The binder covered a loop-rich face of a thioredoxin domain-containing protein from Bacteroidota, a surface where acidic side chains lay among tyrosines, asparagines and exposed backbone groups.

Target sequence: MVVFDEKANQEILIGYCNIEGFTSGMFNDWFQLEYDNYIVDTDVSDQISLDSIDNLEITVVLGTWCSDSRREFPRFYKILEKINFSFDYLTIIAVDRGKNALETNVKELNVELVPTFVFSINGKEIGRIIETPEFSLEKDFKKIVSSLN

Starting design, a 67-residue minibinder: QNMSDEDIELMSIFHRIMRRFKEEVRKRLGGGPSSELAEEIYREARRELLRIMRERRRLERRREEQQ

This is the structural model for those sequences.
Amino acid sequence: MVVFDEKANQEILIGYCNIEGFTSGMFNDWFQLEYDNYIVDTDVSDQISLDSIDNLEITVVLGTWCSDSRREFPRFYKILEKINFSFDYLTIIAVDRGKNALETNVKELNVELVPTFVFSINGKEIGRIIETPEFSLEKDFKKIVSSLN
Amino acid sequence: QNMSDEDIELMSIFHRIMRRFKEEVRKRLGGGPSSELAEEIYREARRELLRIMRERRRLERRREEQQ
Repeated sequence: MVVFDEKANQEILIGYCNIEGFTSGMFNDWFQLEYDNYIVDTDVSDQISLDSIDNLEITVVLGTWCSDSRREFPRFYKILEKINFSFDYLTIIAVDRGKNALETNVKELNVELVPTFVFSINGKEIGRIIETPEFSLEKDFKKIVSSLN
Repeated sequence: QNMSDEDIELMSIFHRIMRRFKEEVRKRLGGGPSSELAEEIYREARRELLRIMRERRRLERRREEQQ
């Protein structure tokens, strides 16, 4: 849902969203720019194996008002495409500056900074990437899913 | 492709209903075991709703591919 954020003096997205909300419409300019410009590190992403991981779920918590979210989310999405992650297992939650999104489970995720990428298997969190990656999105992703043995 | 507009609406409605359910359990039966059971029921129902939504999207994609 698009709402007006008085503090940011701009329209922002709030709640559960689909990727189509970013591949067209008012948020597409920054989404497409970052997506087009990002070069996925295939040396790392080719080492991400999802075949042994049943039901990996990823929840993205972002703020459309946040420059870090506008940078990292399109890049992360491009990586998901590259590794053939099934988007049936992707949840996207857009939040206000207070990290609120009514009628979502976002409070259960204890998100303090955006973007946050939460990785879960069978409802249990196995790791997360907070705001910016420690090394790179690909390396942090690989580290999280590799920790399962 | 992650969620349809219908899936988004269903998730929002589901969460609103289940939040109210958990609040009523707490008010009427108190905290402790009853509230913990309500949380477990919520988590199980959410997982099942997600599974159903995934299957609906998969079937819809198959119909579109045959057109």

The binder's N-terminal loop and first helix lay against target Tyr16, Cys17 and Asn18, and that helix continued past target Glu103. Arginines on its second helix met target Glu57 and Asp88.

All structures were computed, and every effect described came from scoring a predicted interface rather than from measurement. Each step mutated the incumbent, the best binder so far, and was compared with it.

## Step 1: Gln1 and His15

With asparagine in place of both Gln1 and His15, predicted affinity increased. Position 1, at the tip of the loop, only grazed the target either way. On the first helix, Asn15 gave up the histidine's packing against target Asn105 but stayed against Glu103 and Thr104 and hydrogen-bonded to Tyr16. Binder Tyr42 also gained a hydrogen bond to target Glu108. The compact amide plausibly helped, though it was not tested alone. This variant became the incumbent.

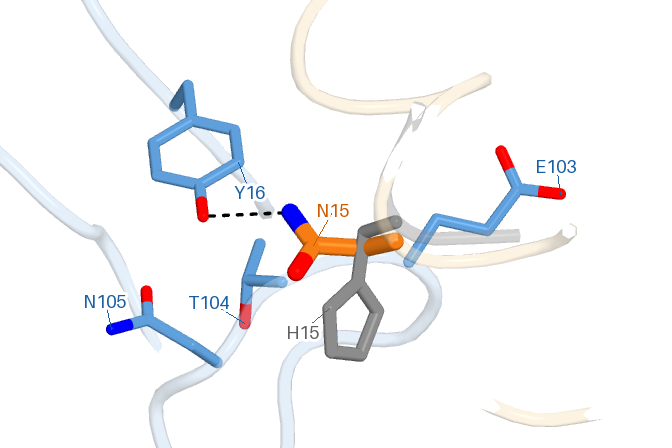
Asparagine in place of His15 near target Tyr16, Glu103, Thr104 and Asn105, with the old side chain gray, the new one orange and target residues blue. Only one of the repeated predictions is pictured each time, with dashes for its possible hydrogen bonds; some don't hold up in repeat predictions, and the text doesn't count them.

## Step 2: Arg16 and Lys22

Glutamate in place of Arg16 and proline in place of Lys22 made a far poorer predicted binder. These first-helix residues had formed salt bridges with target Glu103 and Glu108, respectively, and the variant could not be placed reliably. Charge repulsion, a proline-disrupted helix or both could have been responsible.

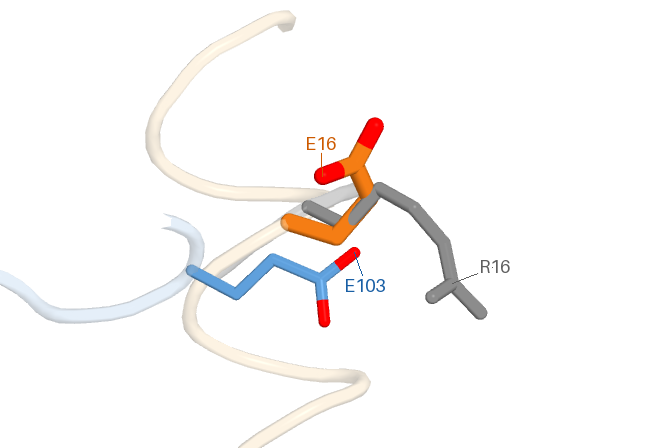
Glutamate in place of Arg16 by target Glu103, overlaid on the earlier pose.

## Step 3: Asn15 and Arg61

Arginine in place of Asn15, with threonine in place of Arg61, came out far behind in the prediction. No dependable binding arrangement emerged. Arginine may have been too long for the spot where Asn15 bonded to target Tyr16, while threonine could not reproduce the salt bridge from Arg61 to target Asp88.

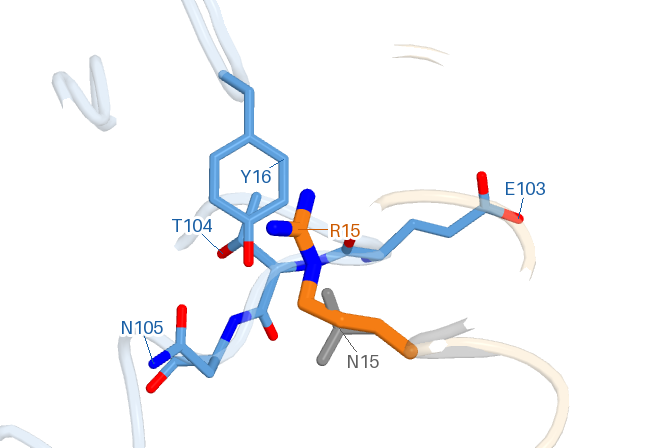
Arginine in place of Asn15 among target Tyr16, Glu103, Thr104 and Asn105, superimposed on the earlier pose.

## Step 4: Met3 and Asn15

Phenylalanine in place of Met3 and alanine in place of Asn15 sharply decreased predicted affinity. Ala15 still packed against target Glu103 and Thr104 but could not hydrogen-bond to Tyr16. In the loop, Phe3 made a backbone hydrogen bond to target Asn18, yet neighboring Asn2 lost its bond to target Cys17 and its packing on Leu90. The ring may have displaced the loop.

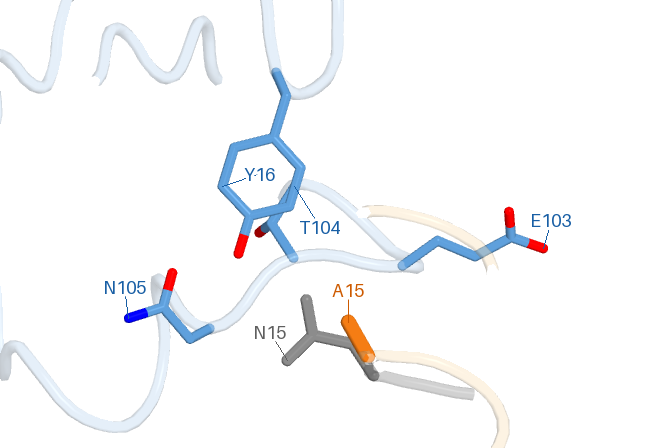
Alanine in place of Asn15 beside target Tyr16, Glu103, Thr104 and Asn105.

## Step 5: Ser12 and Arg54

Predicted affinity fell steeply with alanine in place of Ser12 and glutamate in place of Arg54. The model found no convincing pose. Ser12 had hardly met the target, whereas Arg54, on the second helix, had paired with target Glu57, bonded to the Asp88 backbone and packed against Tyr89. Placing an acid among acids was the likelier cause.

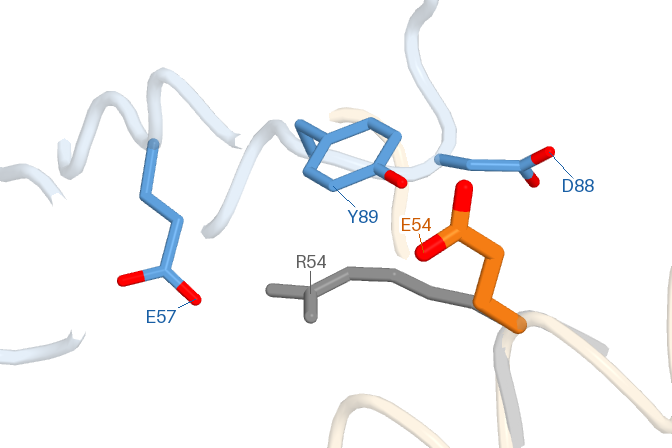
Glutamate in place of Arg54 near target Glu57, Asp88 and Tyr89, overlaid on the earlier pose.

## Step 6: Lys22 and Arg47

The variant with phenylalanine in place of Lys22 and tryptophan in place of Arg47 came out behind in the prediction. Phe22 lost the salt bridge to target Glu108 and found no lasting partner. Trp47 traded a hydrogen bond to the target's Asn122 backbone for packing against Glu57, Asn122 and Gly123, while binder Asn2 lost part of its hold. Aromatic packing apparently did not repay these losses.

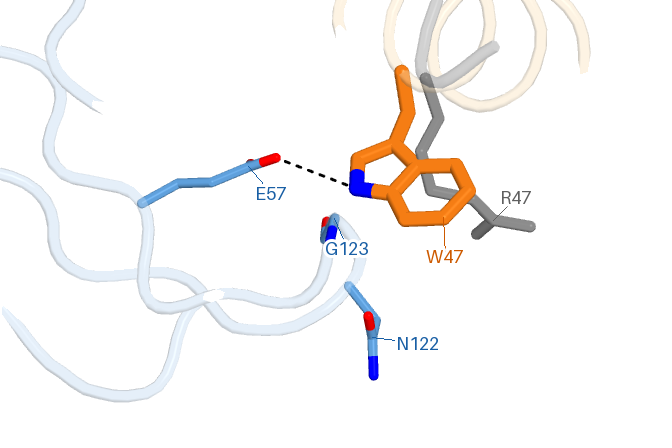
Tryptophan in place of Arg47 with target Glu57, Asn122 and Gly123.

## Step 7: Met3 and Arg19

Tyrosine in place of Met3 and leucine in place of Arg19 gave a much poorer predicted binder. Tyr3 packed against and hydrogen-bonded to target Thr91, while Leu19, like the arginine, only brushed the surface. As with Phe3, Asn2 lost its bond to target Cys17 and its packing on Leu90, and Tyr42 its bond to target Glu108. The repetition suggested that a ring at position 3 unsettled the interface.

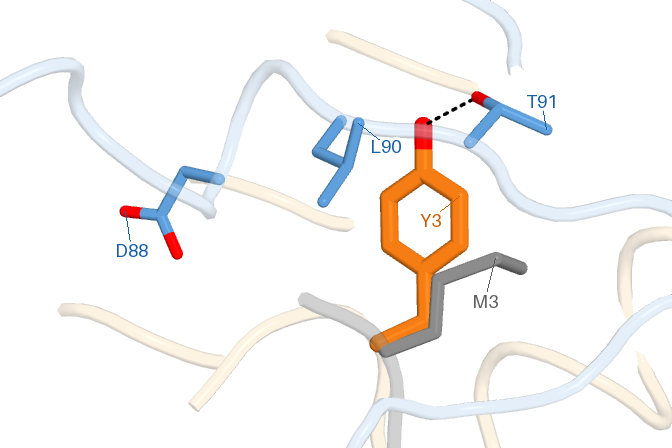
Tyrosine in place of Met3 near target Asp88, Leu90 and Thr91.

## Step 8: Ser12 and Arg58

Glutamine in place of both Ser12 and Arg58 came out ahead in the prediction. The longer Gln12 packed against target Glu103, and binder Arg19 now formed a salt bridge with that glutamate. Gln58 skimmed target Asp88, where the arginine had made no consistent contact. Fuller coverage of target Glu103 was a plausible explanation, although the mutations were not separated. Both were carried forward.

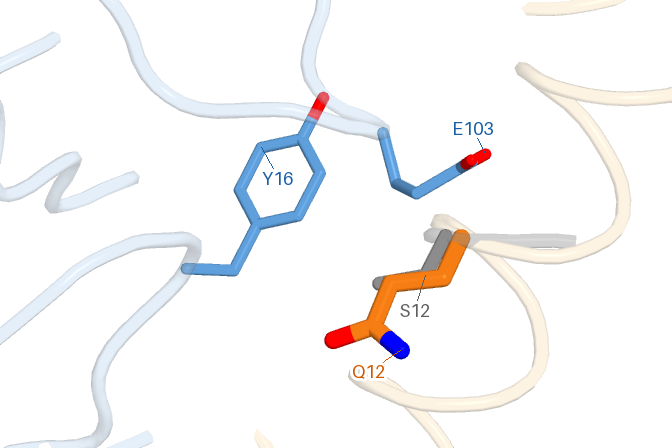
Glutamine in place of Ser12 beside target Tyr16 and Glu103.

## Step 9: Arg57 and Arg61

With isoleucine in place of Arg57 and lysine in place of Arg61, predicted affinity decreased greatly. Both arginines had formed salt bridges with target Asp88, and Arg57 had also bonded to its backbone. The variant's placement was uncertain, suggesting that a lone lysine could not substitute for the pair.

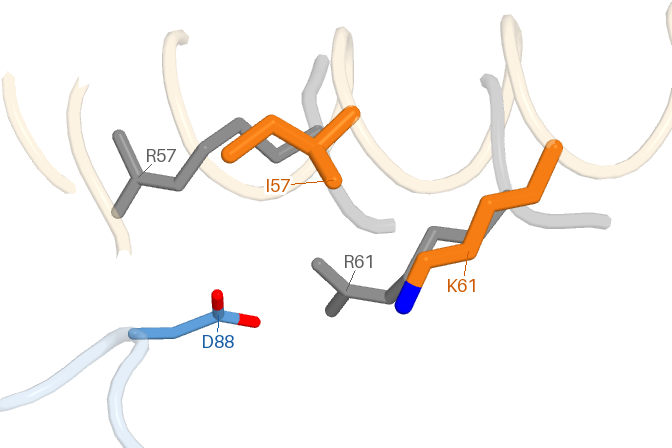
Isoleucine in place of Arg57 and lysine in place of Arg61 by target Asp88, superimposed on the earlier pose.

## Step 10: Asn15 and Arg19

Tyrosine in place of Asn15 and asparagine in place of Arg19 produced a poorer predicted binder. Tyr15 reached target Asn105 and bonded to the Thr104 backbone, but gave up the hydrogen bonds to Tyr16 and the Glu103 backbone. The short, neutral Asn19 lost the salt bridge to target Glu103. Either loss could have weakened this patch.

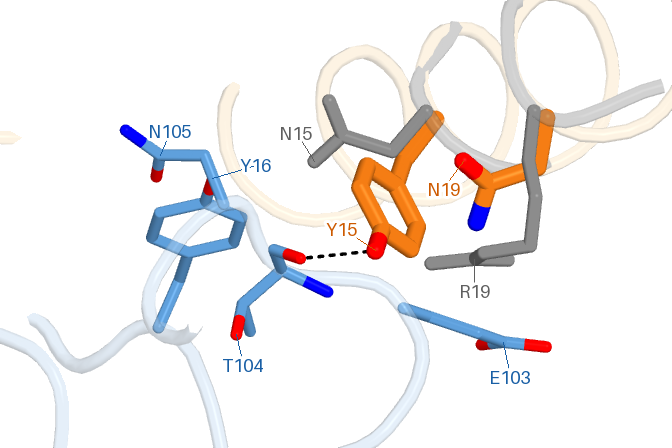
Tyrosine in place of Asn15 and asparagine in place of Arg19 near target Tyr16, Glu103, Thr104 and Asn105.

## Step 11: Gln12 and Arg61

Arginine in place of Gln12, together with serine in place of Arg61, lowered predicted affinity. Arg12 formed a salt bridge with target Glu103, but binder Arg19 lost its own, so one arginine seemed merely to replace another. Ser61 fell short of target Asp88, leaving that lost ion pair uncompensated.

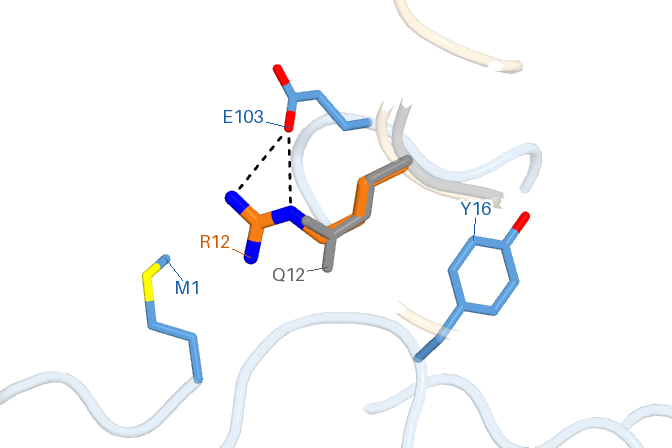
Arginine in place of Gln12 with target Met1, Tyr16 and Glu103.

## Step 12: Arg16 and Arg54

Glycine in place of Arg16 and methionine in place of Arg54 left the design far behind in the prediction. Without the side chains that had paired with target Glu103 and Glu57, it had no trustworthy pose. Methionine offered length without charge, and glycine may also have loosened the first helix.

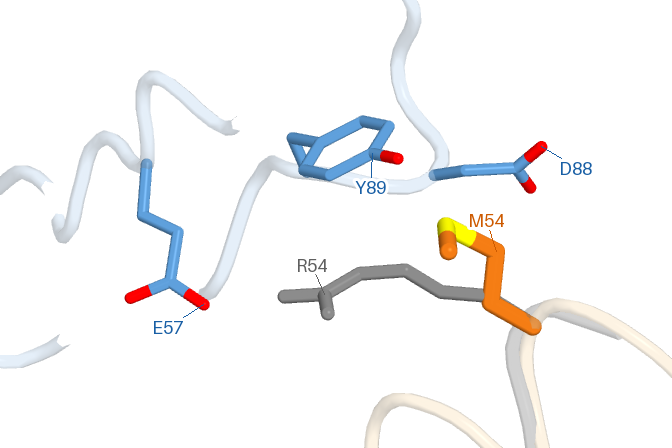
Methionine in place of Arg54 near target Glu57, Asp88 and Tyr89, overlaid on the earlier pose.

## Step 13: Arg46 and Arg54

A large decrease in predicted affinity followed leucine in place of Arg46 and alanine in place of Arg54. Again the binder could not be positioned with confidence. Arg46 had only grazed target Asn105, so suspicion fell on Arg54: acidic, hydrophobic and small replacements had all fared alike, though each had a companion mutation.

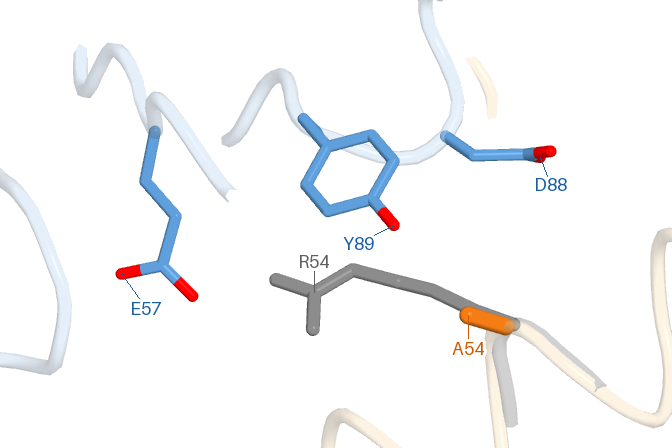
Alanine in place of Arg54 by target Glu57, Asp88 and Tyr89, superimposed on the earlier pose.

## Step 14: Lys22 and Arg61

Arginine in place of Lys22 and tyrosine in place of Arg61 came out behind in the prediction. Arg22 preserved the salt bridge to target Glu108, but Tyr61 made no stable contact, and binder Arg19 parted from target Glu103. Losing Arg61's pairing with target Asp88 probably contributed, as every variant lacking that arginine had trailed.

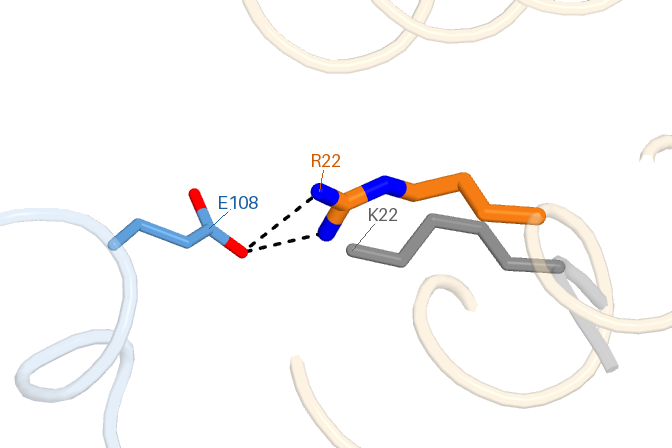
Arginine in place of Lys22 beside target Glu108.

## Step 15: Asn2 and Arg46

Threonine in place of Asn2 and histidine in place of Arg46 made a better predicted binder. His46 hydrogen-bonded to target Tyr16 and packed against Asn105, which the arginine had scarcely reached. Thr2 kept the bond to the target's Ile19 backbone, dropped those to Cys17 and Leu90, and packed on Asn18. Nearby, binder Asn1 bonded to target Asp88 and Met3 settled against target Tyr16. These gains apparently outweighed the losses, which included the links from Lys22 and Tyr42 to target Glu108. The pair joined the incumbent.

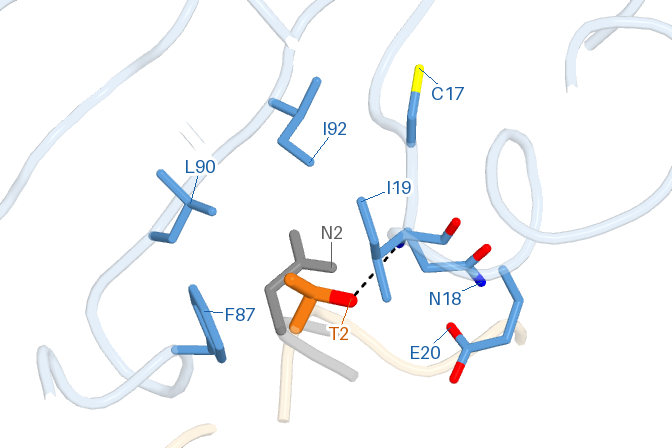
Threonine in place of Asn2 among target Cys17, Asn18, Ile19, Glu20, Phe87 and Leu90.

## Step 16: Asn1 and Thr2

Predicted affinity decreased with leucine in place of Asn1 and aspartate in place of Thr2. Leu1 shifted its backbone bonding from target Asp88 to Phe87 and Leu90. Asp2 lost the threonine's contacts and sat near the like-charged target Glu20, while binder Asp5 and Ile8 let go of target Asn18. Repulsion may have pushed the loop out of position.

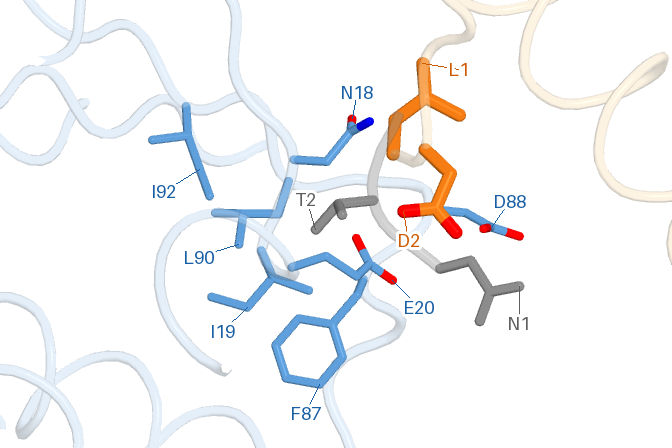
Leucine in place of Asn1 and aspartate in place of Thr2 near target Asn18, Ile19, Glu20, Phe87, Asp88 and Leu90.

## What the predictions favored

The best design came from step 15 and was a far better predicted binder than the start, with a confidently modelled interface. It carried Asn1, Thr2, Gln12, Asn15, His46 and Gln58.

Final sequence: NTMSDEDIELMQIFNRIMRRFKEEVRKRLGGGPSSELAEEIYREAHRELLRIMRERRQLERRREEQQ

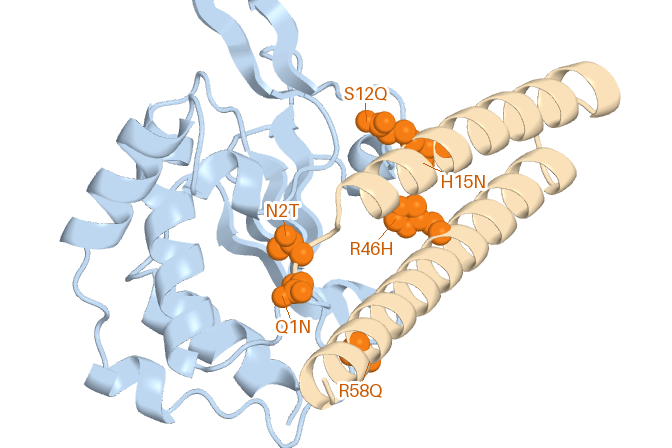
The final complex, with the target pale blue, the binder pale orange and side chains that differ from the start as orange spheres.

Because mutations came in pairs, individual preferences remained inferences. The predictions favored arginines facing the target's acids: binder Arg54 at Glu57, Arg57 and Arg61 at Asp88, and Arg16 and Arg19 at Glu103, with neutral Gln12 alongside. The salt bridge from Lys22 appeared dispensable.

Around target Tyr16, they favored moderately sized hydrogen-bonding side chains, Asn15 and His46, backed by nonpolar packing from Met3, Ile8 and Met11. The binder's N-terminal loop did best with small, neutral polar residues at positions 1 and 2. They disfavored removing the anchoring arginines, aromatic rings at position 3, alanine or bulky side chains at position 15, and acids facing target Glu20, Glu57 or Glu103.